# Nanobody design against a Nitrospirota TNase-like protein

The target is a TNase-like domain-containing protein from Nitrospirota.

Target sequence: MGSERIRLRGIDTPELTEPRGPEARQRLDQLLKEGPIRIVPHGQDVYGRTVADVFVNGKNVAEVLKQEGFAKPQS

Starting nanobody, numbered sequentially: QVQLVESGGGLAQAGGSLRLSCAASGRTFDDYVMAWFRQPPGKEREFVAAGNWKRDSTYYADSVKGRFTISRDNAKNTVYLQMNSLKPEDTAVYYCAADPIDSRGSTNFIGYWGQGTQVTVSS

A model of the two together, with the target as the first chain:
Amino acid sequence: MGSERIRLRGIDTPELTEPRGPEARQRLDQLLKEGPIRIVPHGQDVYGRTVADVFVNGKNVAEVLKQEGFAKPQS
Amino acid sequence: QVQLVESGGGLAQAGGSLRLSCAASGRTFDDYVMAWFRQPPGKEREFVAAGNWKRDSTYYADSVKGRFTISRDNAKNTVYLQMNSLKPEDTAVYYCAADPIDSRGSTNFIGYWGQGTQVTVSS
């Protein structure tokens, strides 16, 4: 289970060439290792990614990233 | 979908150079930010470099800035990492990644990295 393509619903993080973009990716990877993962799909985007809510140990990953300051300011 | 294959790793001496390649198939790079990550022995995967050629921007980790250069060849649909002035600390498995440029409202979750390409730098 290593190559599934998912876009987190409800958050917009910096892309990898923007400040904090690499940190956001690294933090996401750490969160996904913390426990059981539950994925709630909400369809696909134009790139074929599943747009989904992702939970780890019952915590919504998008909400954790927002609380830790990884959401772009304009949201 | 984009499929990525890394190559070009190997053994190098400190102070030497290597060039890594990341060949993409499926779709072109124009809609993606392309990046390199690495995982040193016994450490977590860390960011190395990224390029967004649609917006003419690049970004490097401080530890490689000035020594490594990310570039691309559009005709070959291939991204390169030129690694100069190699140090033993650069020893790691290097991974290529792609993120869509025009995502709105959500971050990208890319699955786990493939096998990568091993770079070993001896003193």

All structures and binding effects described here are computed predictions, and nothing has been measured.

## CDR3 and CDR1

The first mutant is Y112L in the binder's CDR3, where the tyrosine has no steady target contact. It ranks level with the parent sequence, the best design so far, which is kept. Leucine finds no partner either, although binder P100 now rests against target R5.

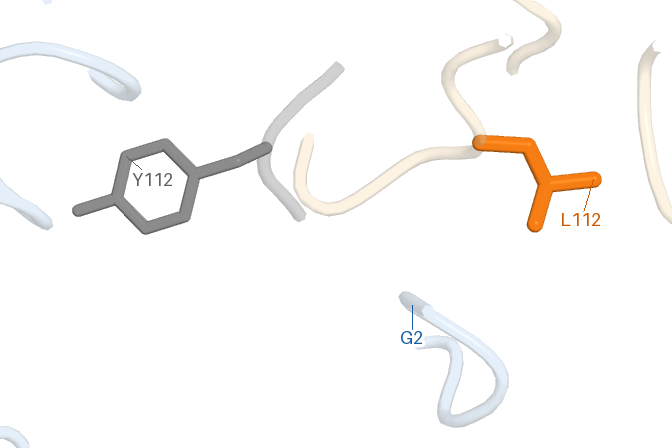
Y112L near target G2, with the old side chain gray, the new one orange and target residues blue. Dashes in these pictures mark polar contacts in a single prediction; the text counts only contacts that most of the models share.

G105L adds a side chain to a CDR3 glycine that grazes target D12. Computed binding holds steady. The leucine only brushes target R7 and L8, probably burying little surface, and binder V33 loses its packing against target E15.

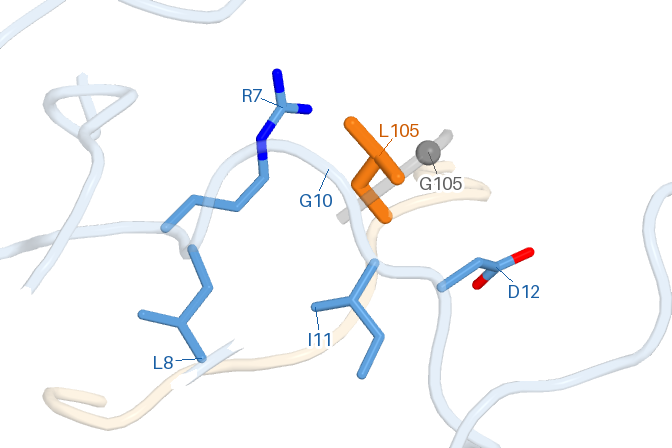
G105L with target R7, L8 and D12.

G111H alters another CDR3 glycine, this one without a lasting contact. The ranking stays about the same. Histidine hydrogen bonds to the backbone of target E4, but binder P100 comes away from target R49, and the changes may cancel.

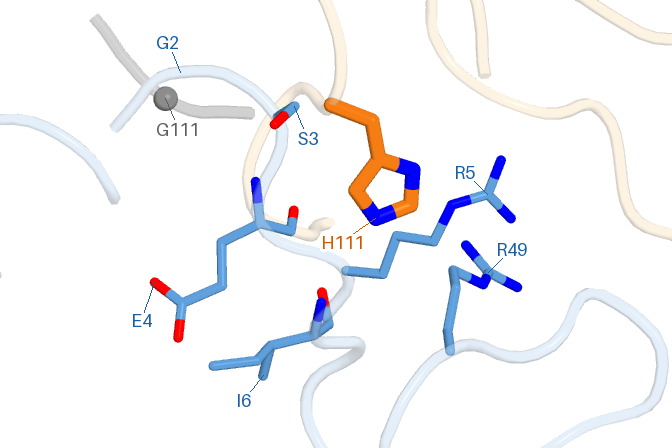
G111H with target E4, R5 and I6.

In CDR1, A35W replaces an alanine that lightly touches target L16. Computed binding goes down, and the mutation is dropped. No reliable pose emerges, so there are no contacts to interpret, though an indole ring may simply be too large for this spot.

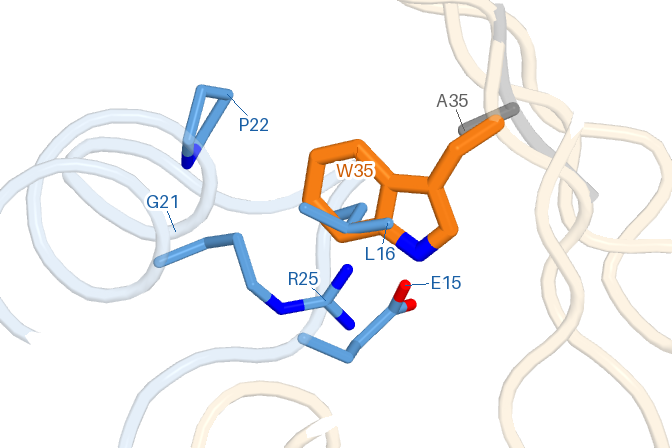
Overlay of A35W with target E15, L16 and R25.

S106K puts a positive charge in CDR3 where serine lies against target R7. The mutant ranks alongside the parent sequence and is not adopted. Lysine sits near the like charge of target K72. Binder T107, N108 and F109 lose contacts with target T13, R49 and L28 respectively, while binder W113 picks up target R25, so the interface rearranges without apparent benefit.

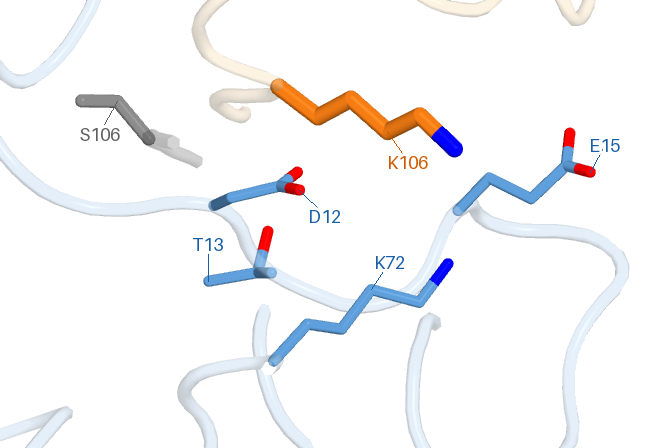
S106K with target D12, E15 and K72.

## CDR2 and accompanying loop positions

Y32W, Y59V and I110L come together. Binder Y32 in CDR1 grazes target Y47, Y59 in CDR2 packs against target T17 and P22, and I110 in CDR3 skims target E4, R5 and I6. Computed binding is essentially unchanged. The tryptophan has no stable partner, valine keeps only target T17, and leucine settles on target I6. Binder S57 and T107 lose hydrogen bonds, which may offset any new packing.

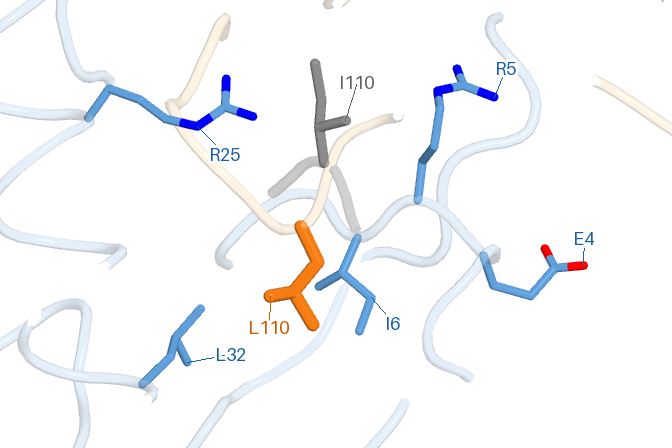
I110L with target E4, R5 and I6.

Y59N alone swaps the ring lying on target T17 and P22 for a small amide. Computed binding goes up, and this mutant becomes the parent sequence. Asparagine stays against target T17 and hydrogen bonds to the backbone of target L16, while binder framework residue F47 gains packing on that leucine. Binder N108 and F109 loosen from target R49 and L28. The likely advantage is a short polar group matched to exposed backbone, something valine cannot offer.

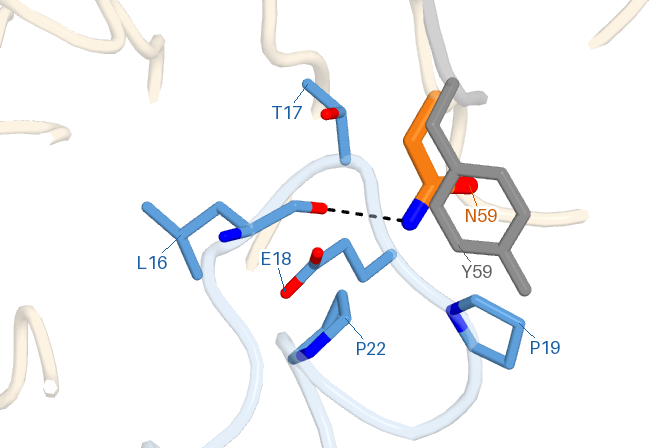
Y59N with target L16, T17 and P22.

The next mutant combines N52T, N59L and D99E. In CDR2, N52 hydrogen bonds to target E15 and N59 to the target L16 backbone, with both resting on target T17. In CDR3, D99 forms a salt bridge with target R25. The combination ranks lower and is discarded. Those polar links all disappear, as does the bond from binder S57 to target T17, although the new leucine packs against target T17 and P22. Lost polar pairing is a plausible cause, but no single mutation can be blamed.

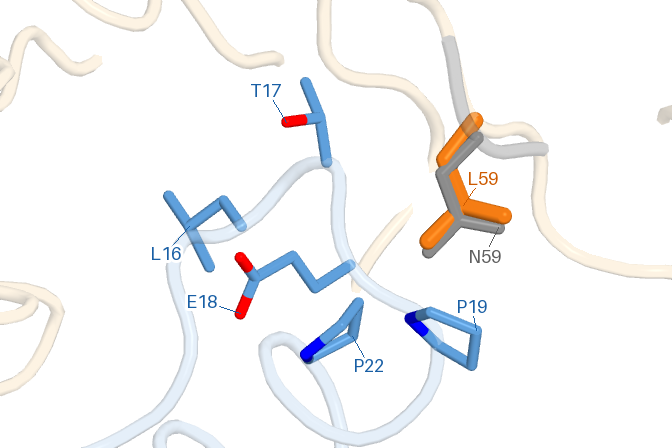
N59L with target L16, T17 and P22.

S57T changes the CDR2 serine that hydrogen bonds to target T17. It comes with S103R and S106A in CDR3, where both serines graze target R49 and S106 also brushes target T13 and P14. The ranking hardly moves. Threonine preserves the hydrogen bond, as its hydroxyl allows, while arginine and alanine make only glancing contacts.

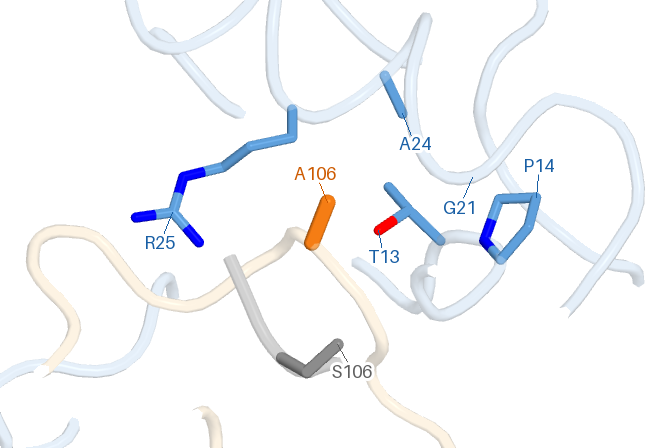
S106A with target T13, P14 and R25.

## Along CDR3

S103G removes the side chain that faintly touches target R49. Computed binding stays where it was. Glycine merely grazes target D12, suggesting that this serine contributes little.

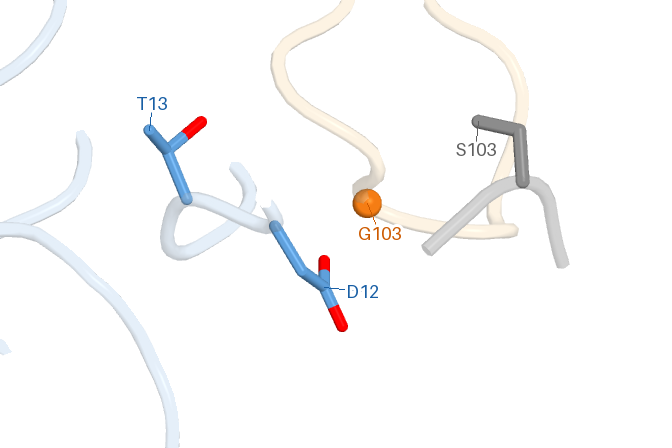
S103G with target D12 and T13.

I101L reshapes a side chain in marginal contact with target Y47. This mutant ranks about even with the parent sequence. Leucine makes the same faint contact, so the branching pattern seems unimportant here.

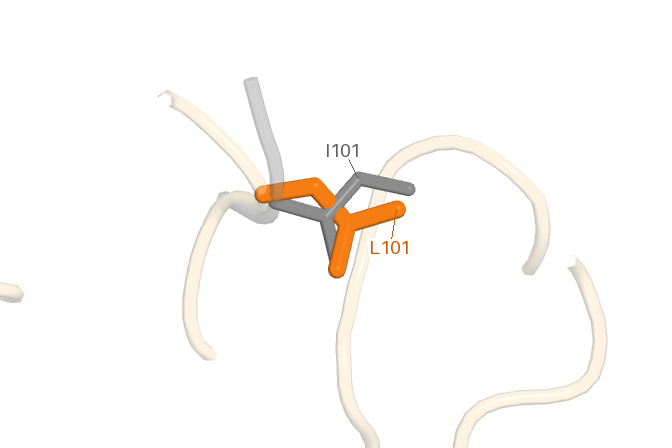
Close-up of I101L in the binder.

D99E, N108G and F109L are made together. Binder D99 pairs with target R25, and N108 skims target I6, R25, L28 and R49. Binder F109 shares a backbone hydrogen bond with target I6 and packs against target I6 and L32. Computed binding shows no real change, and the parent sequence stays. Glutamate keeps the salt bridge, and glycine touches the target only lightly. Leucine extends the packing to target L8 and L28 but loses the backbone bond, possibly an even trade.

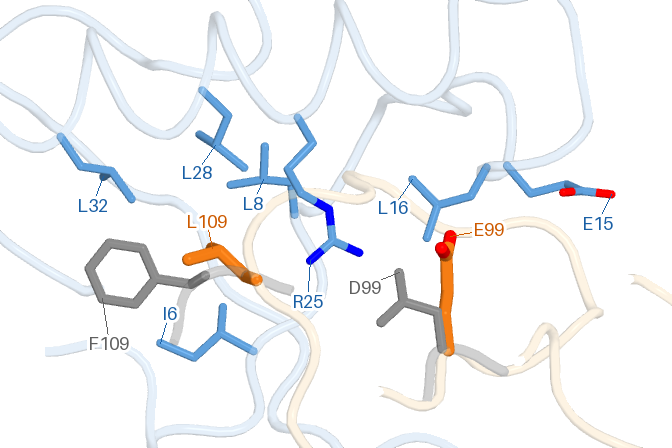
F109L and D99E with target I6, L8, R25 and L32.

Another mutant joins F109H, at that same nonpolar site, with A50S and T58I in CDR2. Binder A50 lies against target L16, and T58 grazes target T17. Computed binding goes down sharply, and the set is rejected. The complex has no dependable pose. Putting more polar groups against target L16, I6 and L32 could be costly, but the mutations cannot be separated.

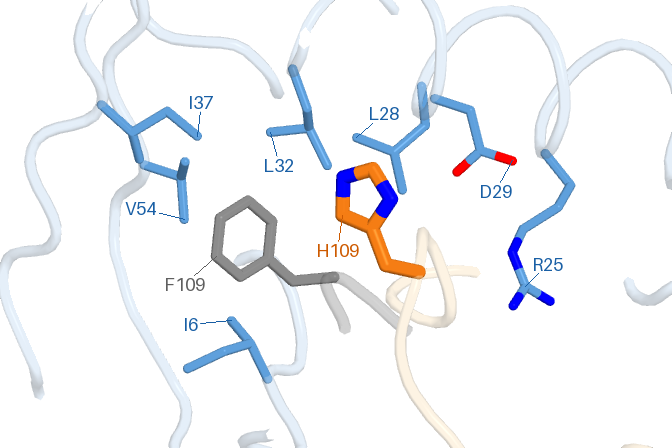
Overlay of F109H with target I6, L28 and L32.

T107S trims a methyl group from a threonine that rests on target L28. The mutant ranks much as the parent sequence does. Serine keeps the contact, so the methyl appears dispensable.

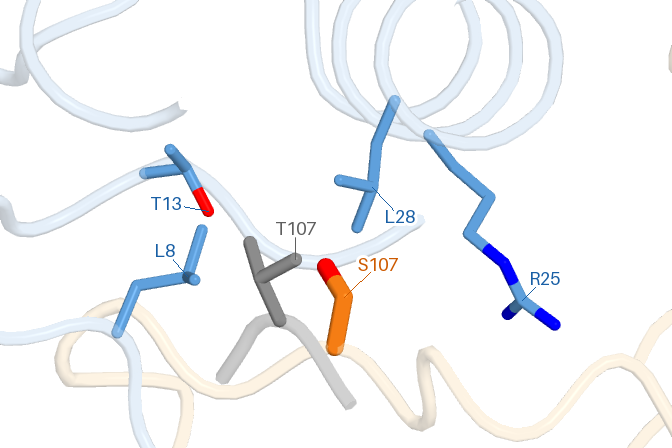
T107S with target L8, T13 and L28.

I110F enlarges a residue that packs against target S3. Computed binding is about the same. The ring lies on target E4 and I6, and binder F109 regains target L28, but binder P100 leaves target Y47. Packing seems to be redistributed without a net gain.

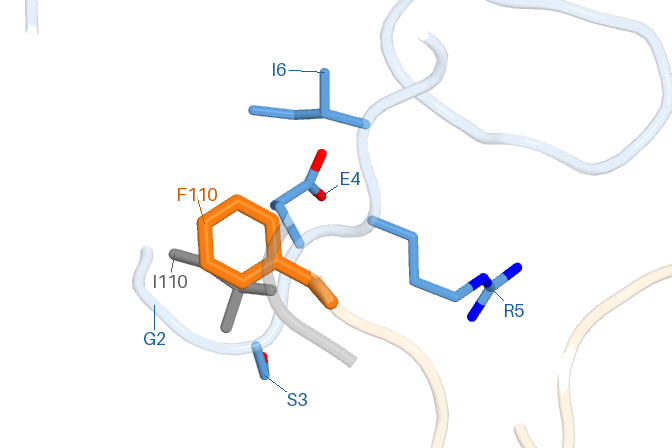
I110F with target S3, E4 and I6.

I110R replaces the same isoleucine, beside target S3, with a charged residue. The rank is again similar, and isoleucine stays. Arginine holds no steady contact, while binder V33 gains target L16 and P100 loses target Y47. With such different side chains tolerated, position 110 probably bears little of the interface.

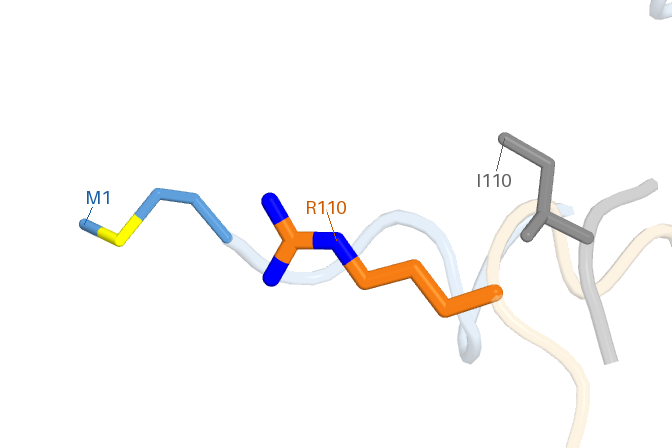
I110R near target M1.

S103E, F109I and G111L arrive as a set. Binder S103 and G111 barely reach target R49 and S3 respectively, while F109 has its backbone bond to target I6 and its packing on I6 and L32. The mutant ranks higher, and all three mutations enter the parent sequence.

Isoleucine retains those contacts and adds target L8 and V54. Nearby, binder T107 forms a backbone-to-backbone hydrogen bond with target L8, and binder N108 bonds to target R25 and R49. The new glutamate only grazes target Y47, and the new leucine has no steady contact. Isoleucine's β-branched side chain suits an extended backbone and may help seat the loop along the target strand, although its effect is not isolated.

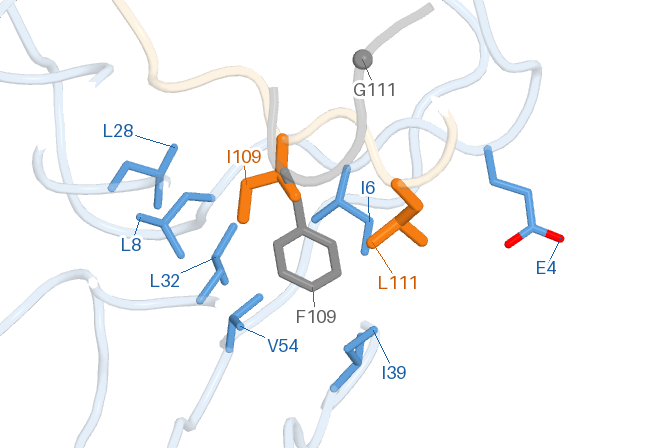
F109I and G111L with target I6, L8, L32 and V54.

D99E is tested by itself, in a parent sequence where the aspartate only grazes target R25. Computed binding goes down, so aspartate is kept. The longer side chain packs against target L16 and brings its charge close to target E15, while binder Y112 gains target R5. Repulsion is a likely cost. The effect may depend on the surrounding loop, since glutamate was tolerated in the mutant where it paired with target R25.

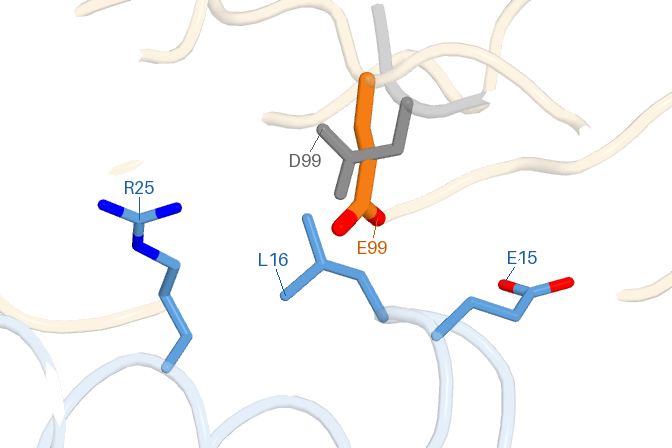
D99E with target E15, L16 and R25.

T107G removes a side chain that now packs against target L8, at a residue whose backbone also bonds to that leucine. Computed binding goes up, and the mutation is carried forward. The backbone bond survives. Binder R104 gains a hydrogen bond to target S75 and Y112 packs against target R5, although binder D102 approaches the like charge of target D12 and F37 leaves target R25. Glycine may let the loop adopt a shape unavailable to threonine, or to the serine tried in an earlier parent sequence.

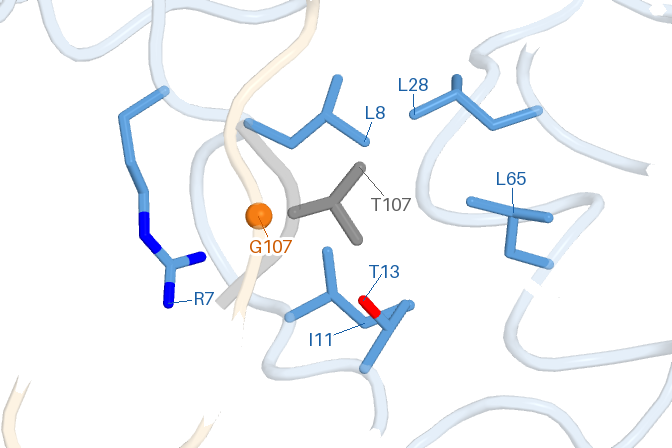
T107G with target R7, L8 and T13.

## The whole interface

The best design overall carries Y59N, S103E, T107G, F109I and G111L. It ranks far higher than the starting nanobody, and its interface is predicted with confidence.

Final sequence: QVQLVESGGGLAQAGGSLRLSCAASGRTFDDYVMAWFRQPPGKEREFVAAGNWKRDSTNYADSVKGRFTISRDNAKNTVYLQMNSLKPEDTAVYYCAADPIDERGSGNIILYWGQGTQVTVSS

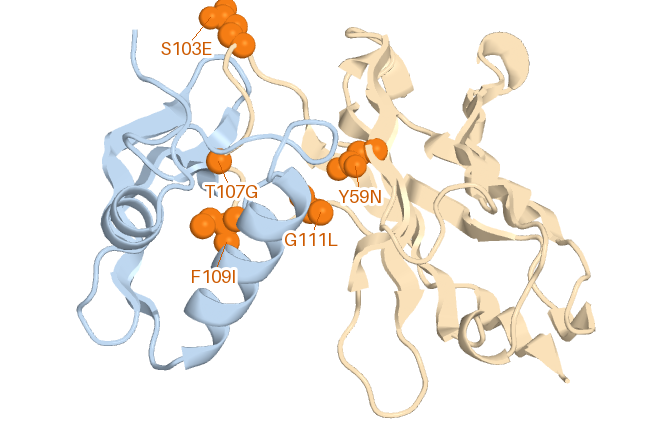
The final complex, with the target pale blue, the binder pale orange and the mutated side chains as orange spheres.

The predictions favor a CDR3 that pairs with the target strand, backbone to backbone, from binder G107 to target L8 and binder I109 to target I6. Position 107 does best with glycine, and 109 suits a nonpolar side chain against target I6, L8 and V54. Polar residues surround this pairing: binder S106 bonds to target T13, N108 to target R25 and R49, and D102 forms salt bridges with target R7 and R49.

At the target's E15 to E18 loop, the models favor short hydrogen-bonding side chains at binder 52, 57 and especially 59, with binder F37, F47 and A50 providing a nonpolar seat for target L16. Binder R55 pairs with target E15 and E18, and binder E44 with target K33, though neither was varied.

The predictions argue against tryptophan at binder 35 and against glutamate at 99 when it approaches target E15. More tentatively, since the evidence comes from combined mutations, they discourage removing CDR2's hydrogen bonds or making binder 50 and 109 polar. The substitutions tried at binder 101, 105, 110 and 112 offer little predicted gain.